Interviewer: Our target is a protein-tyrosine-phosphatase from Pseudomonadota, possibly a single domain of it: MRVLFVCLGNICRSPTAEAVLRQRLQQAGLAERIEVDSAGTGDWHVGKAPDPRTQEAASRRGYDLSGLRGRQVSADDFSRFDLVLAMDGANLRDLQRMRPAQARGELDLYLRRYDLAVDEVPDPYYGGTEGFEQVLDLLEQASDALLIELKGRL

The starting design is an 89-residue minibinder: SEEERRKYFLKFIEKLAKRFEEDFRKNRKKFKSDEDKEKLAKKFAEEYAKEFKEEFEKNTDDKKLYYRMYAELNKQFKKVASKFGIPPV

A model of the two together, with the target as the first chain:
């Protein structure tokens, strides 16, 4: 089972989603059975570490993002990953355009799939400190629900 | 009403986006690199996000509305930043 999180730049939202789920998988003893990764629809930040503000907020909650590097989504991702989860509607639309007709993996909007109070993870880039905390709050809630689904699919 | 609050905050966000744009115009000749533009954008955006949060909390504790309006604020700031050549994230 392979899960891919996708946002625009792969430096704020999707690397956070990756780290949050990876920690839950480790705590549940599932880290060797379920692979998690993240990528961006754009290429502007390929090879870059996550945004320092994202790293600081995540670190306060025990998530280490420092080893993650941005990469761009490729067509192969839609077959390699069983579940591709977009952070917002723009990400989803871009992924729908990129997706090959023969792709086998599921593509969905992360927060909507798990019926959170809001459908989209807001881009925190032009917000203050609280924007990065809000991203973490939403991603933690969605990750708890996703873990339940992943356990049922094993 | 929720509709009246939504309209209020959309107008408030519009004002903040105009001020954000004016900050770029005032500082246009200081930019020597994309890094300089990004640093300034982050600084001003943080100040306006704090102002928005304070105004929101004076009016309501509706978290669902807060998330929606915060997303709109960021969307409008992205539009402004793109006018000045700042790469998206």

How does it sit?

Designer: Its second and third helices lie against the target's loop from Pro122 to Gly128 and the helix that follows. Its tail reaches the target's Gly9, Trp44 and His45. All structures and binding effects here are computed estimates that experiments would have to confirm.

Interviewer: Tell me if Pro88Ile with Val89Phe compromises binding.

Designer: Yes, predicted binding suffers. Pro88 rests on the target's Trp44, and Val89 makes a backbone hydrogen bond with its Gly9. The mutant has no reliable pose, so I can't tell which change matters.

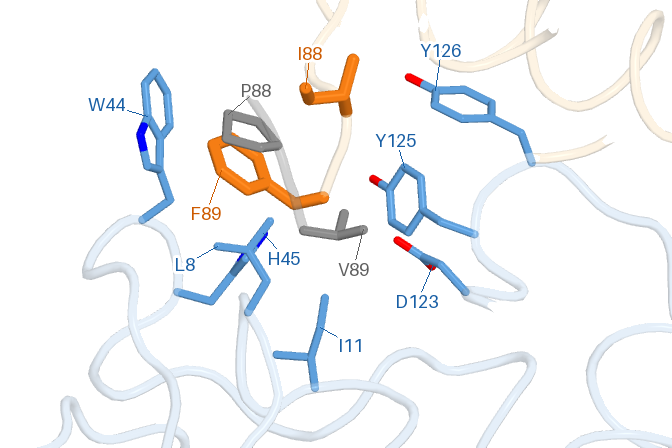
Val89Phe and Pro88Ile near the target's Trp44, His45 and Tyr125, with old side chains gray, new ones orange and target residues blue. These views use one predicted model apiece and draw its polar contacts as dashes; only those that persist from model to model count as bonds in the text.

Interviewer: Classify Lys42Phe with Ala81His: enhancing, neutral or detrimental?

Designer: Neutral, as modelled. Phe42 gives up a salt bridge to the target's Asp51 but removes a positive charge beside its Arg53, which may even out. His81 adds a hydrogen bond to the target's Tyr126, without net benefit.

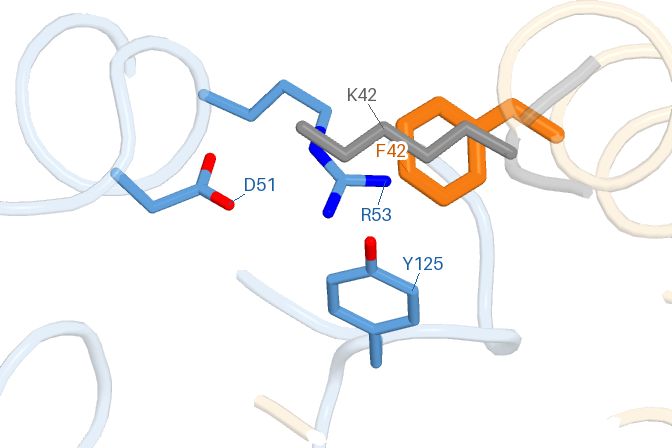
Lys42Phe beside the target's Asp51, Arg53 and Tyr125.

Interviewer: Does Tyr70His cost us anything?

Designer: No, predicted binding holds. The smaller ring loses contact with the target's Pro122 and Gly131, perhaps compensating with a hydrogen bond to the Gly127 backbone.

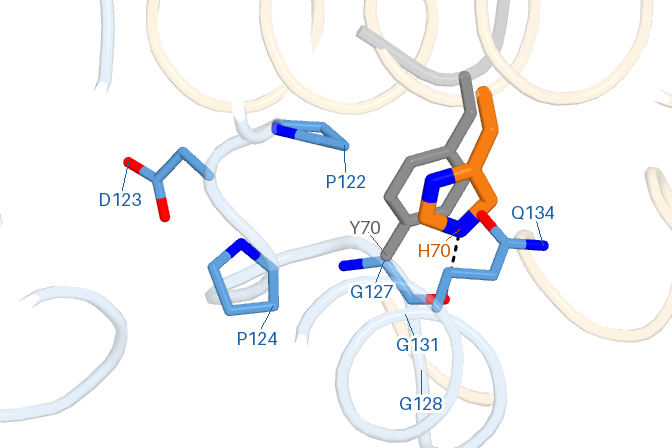
Tyr70His near the target's Pro122, Gly127 and Gly131.

Interviewer: Tell me if Tyr70His together with Lys78Asn weakens binding.

Designer: No, it's expected to stay intact. Asn78 loses lysine's salt bridge to the target's Asp123 but also escapes a like charge, its Arg13. His70 now hydrogen-bonds to the target's Gln134 too. We still have the starting design as the baseline.

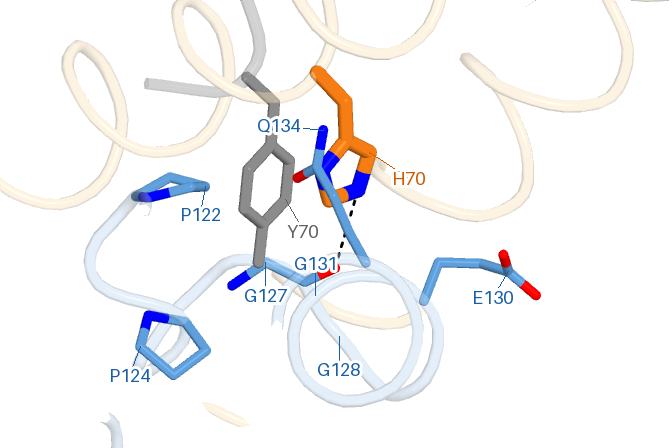
Tyr70His with the target's Gly127, Glu130 and Gln134.

Interviewer: How would you classify Phe77Val with Val89Leu?

Designer: Detrimental, by prediction. Phe77 lies against the target's Tyr126 and Val89 against its Tyr125, but the mutant can't be placed with confidence. Losing the aromatic ring could be responsible, as could enlarging the tail.

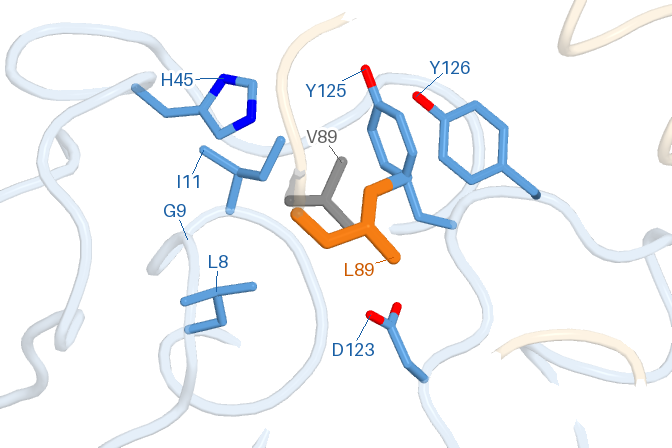
Val89Leu near the target's Gly9, Tyr125 and Tyr126.

Interviewer: Is there a cost to Phe20Tyr with Glu46Asp?

Designer: None is predicted, and no gain. Either ring at 20 only grazes the target's Tyr126. The shorter acid at 46 still touches the target's Gly128 and adds a hydrogen bond to the Thr129 backbone.

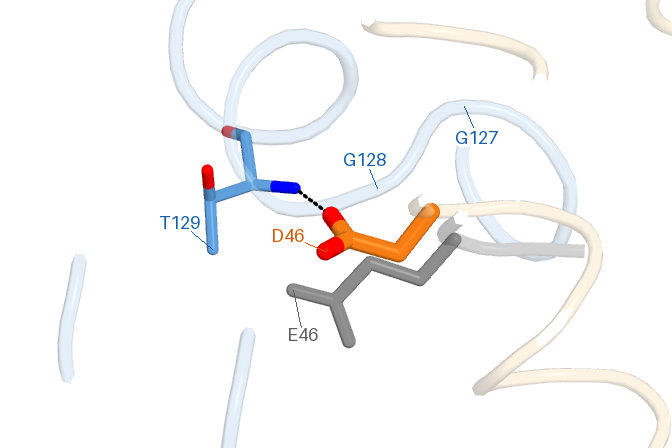
Glu46Asp beside the target's Gly127, Gly128 and Thr129.

Interviewer: Tell me if Asn74Lys compromises binding.

Designer: Yes, in the model it does. Asn74 hydrogen-bonds to the backbone of the target's Asp123 and nestles against its Tyr126. With lysine, no dependable pose emerges. A long, charged chain probably can't replace that short amide, even with an acid nearby.

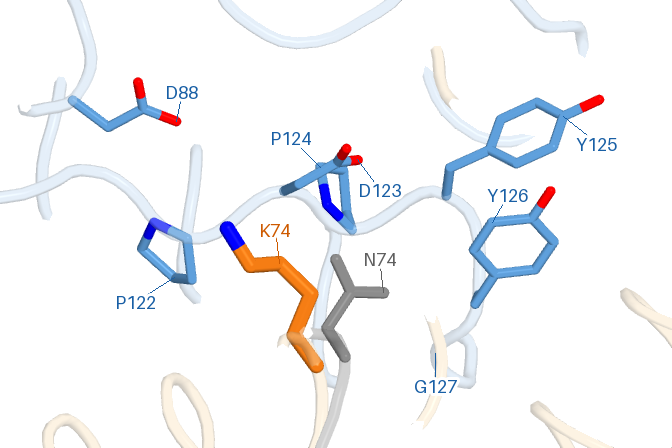
Asn74Lys near the target's Pro122, Asp123 and Tyr126.

Interviewer: Is Ala71Leu enhancing, neutral or detrimental?

Designer: Strongly enhancing, as computed, and it becomes the baseline. In the third helix, alanine hardly reaches the target's Pro122, whereas leucine packs against Val118, Glu120 and Pro122. It likely fills a gap and shields nonpolar surface from water. The binder's Glu46 also gains hydrogen bonds to the target's Thr129, though Lys42 loses its salt bridge.

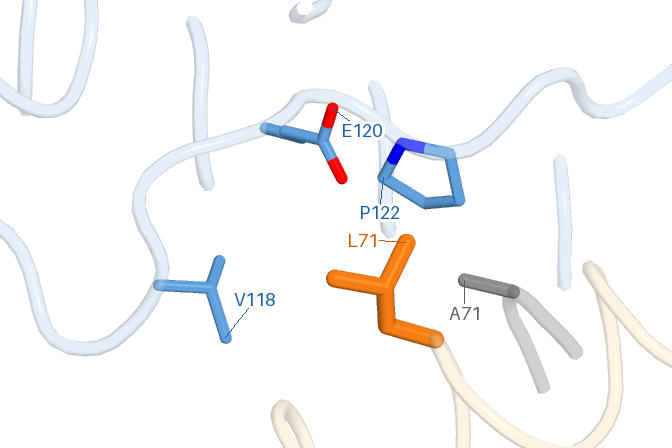
Ala71Leu with the target's Val118, Glu120 and Pro122.

Interviewer: Does Tyr67Gln cost us binding?

Designer: No, it gains predicted binding, and we keep it. Tyrosine touches the target's Gln134 and Leu138, glutamine only Leu138. That lost contact doesn't explain the gain, though a slimmer side chain may fit better one turn from our Leu71.

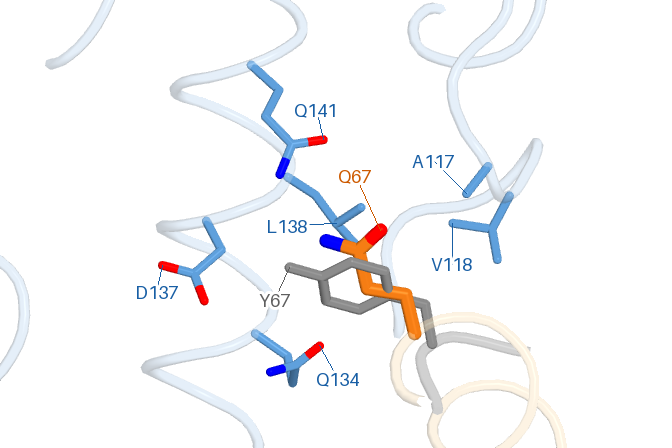
Tyr67Gln near the target's Gln134 and Leu138.

Interviewer: Tell me if Pro87Lys with Val89Gln hurts binding.

Designer: It doesn't; modelled binding strengthens, and both join the baseline. The contacts offer no reason. Position 87 keeps its backbone hydrogen bond to the target's Tyr126, while 89 keeps its bonds to Gly9 and Asp123 and its packing against Tyr125.

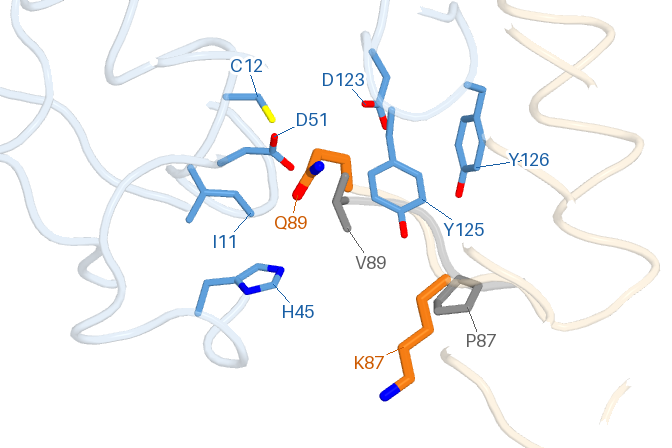
Val89Gln and Pro87Lys near the target's Asp123, Tyr125 and Tyr126.

Interviewer: Classify the effect of Tyr66Lys.

Designer: Predicted to be neutral, so tyrosine stays. It hydrogen-bonds to the target's Glu130 and touches Gln134. Lysine forms a salt bridge to Glu130 instead, but the binder's Lys53 loses its own, so one may simply replace the other.

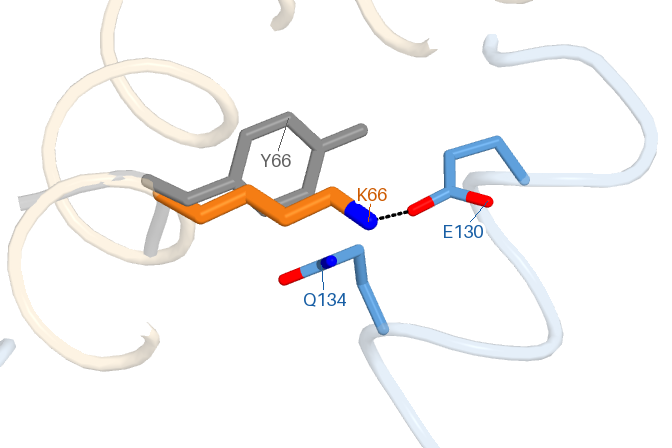
Tyr66Lys beside the target's Glu130 and Gln134.

Interviewer: Do we lose anything with Glu38Tyr and Pro88Leu?

Designer: Yes, computed binding drops. Tyr38 leans on the target's Tyr126 but forfeits glutamate's hydrogen bond to Tyr125. Leu88 only brushes the target's Leu8, where proline sits snugly. Either loss could account for it.

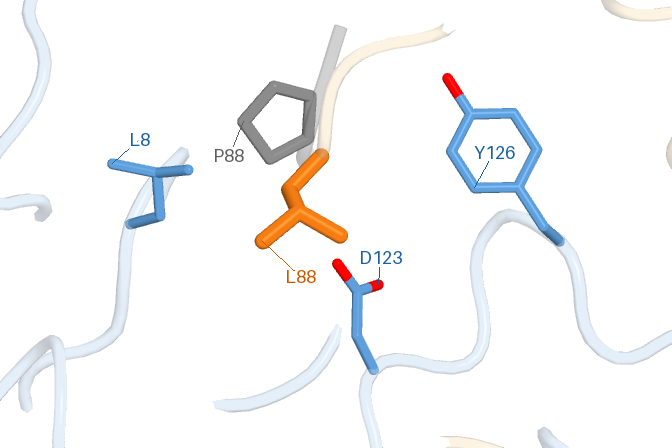
Pro88Leu near the target's Leu8, Asp123 and Tyr126.

Interviewer: Tell me if Ala45Gly compromises binding.

Designer: No, the prediction is about level, and alanine remains. Its methyl group touches the target's Tyr126 and Gly127, which glycine scarcely reaches, so that contact seems to contribute little.

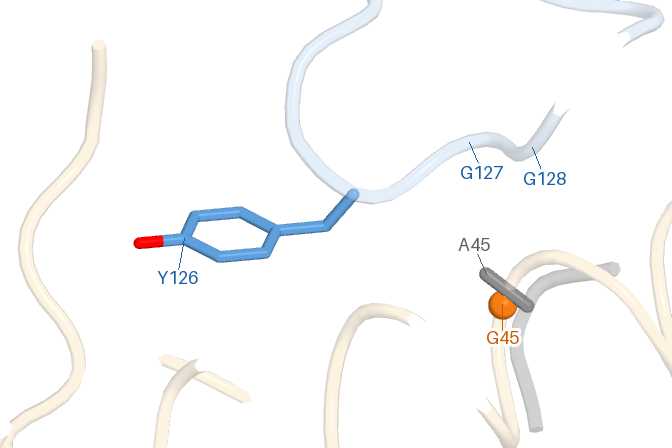
Ala45Gly facing the target's Tyr126, Gly127 and Gly128.

Interviewer: Where would you class Phe31Met with Lys63Arg?

Designer: As enhancing, in the model, and both carry forward. Neither residue at loop position 31 makes lasting target contact, and Arg63, like lysine, only skims the target's Gln141. Their contacts leave the gain unexplained.

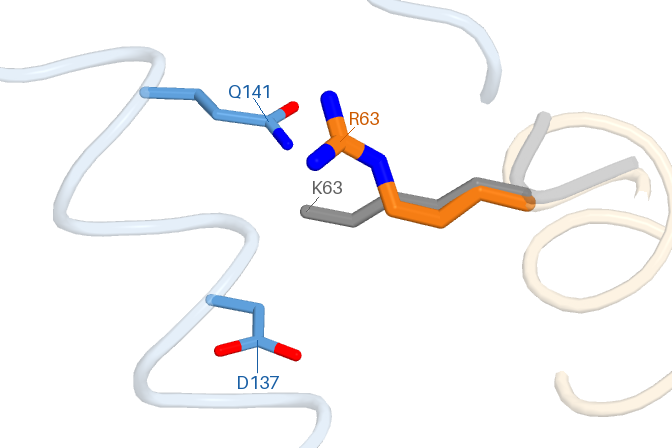
Lys63Arg near the target's Asp137 and Gln141.

Interviewer: Does Gln67Trp with Gln89Tyr cost us anything?

Designer: Yes, a great deal of predicted binding. Trp67 spreads beyond the target's Leu138 to Ala117, Gln134 and Gln141. Tyr89 adds packing but loses the backbone bond to the target's Gly9, along with hydrogen bonds that glutamine by now makes to Trp44 and His45. Extra bulk may disturb the fit at either site.

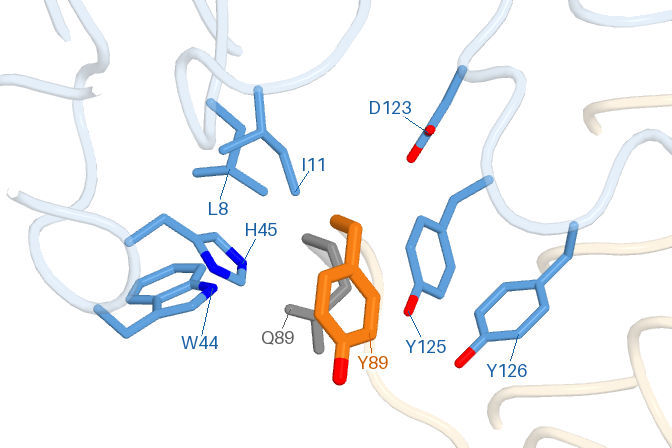
Gln89Tyr near the target's Trp44, His45 and Tyr125.

Interviewer: Which design comes out best?

Designer: The one combining Phe31Met, Lys63Arg, Tyr67Gln, Ala71Leu, Pro87Lys and Val89Gln. It has a confident modelled interface and is predicted to bind far better than the start: SEEERRKYFLKFIEKLAKRFEEDFRKNRKKMKSDEDKEKLAKKFAEEYAKEFKEEFEKNTDDRKLYQRMYLELNKQFKKVASKFGIKPQ

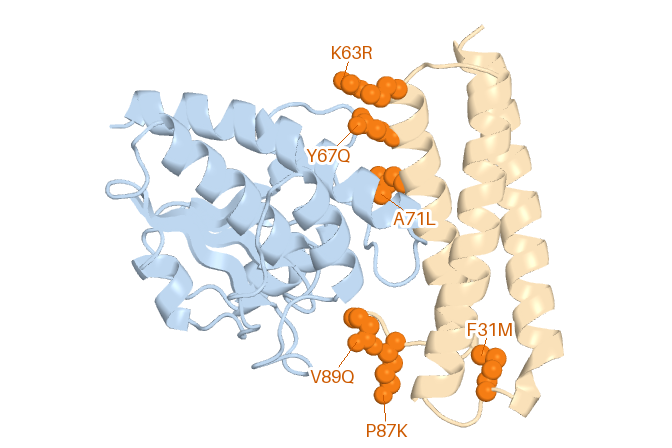
The final complex, with the target pale blue, the binder pale orange and changed side chains as orange spheres.

Interviewer: So what does this target want from a binder?

Designer: The predictions favor leucine at binder position 71, covering the target's Val118 and Pro122, a short amide at 74 for the Asp123 backbone, and glutamine over tyrosine at 67. On evidence from paired mutations only, they favor Glu38 bonding to the target's Tyr125, an aromatic ring at 77, proline at 88, and glutamine at 89 reaching Gly9, Trp44 and His45. Positions 42, 45, 46, 66, 70 and 78 tolerate the substitutions tried.

Avoid lysine at 74, and be wary of large hydrophobic residues at 88 and 89, since every mutant with one there is predicted to bind worse.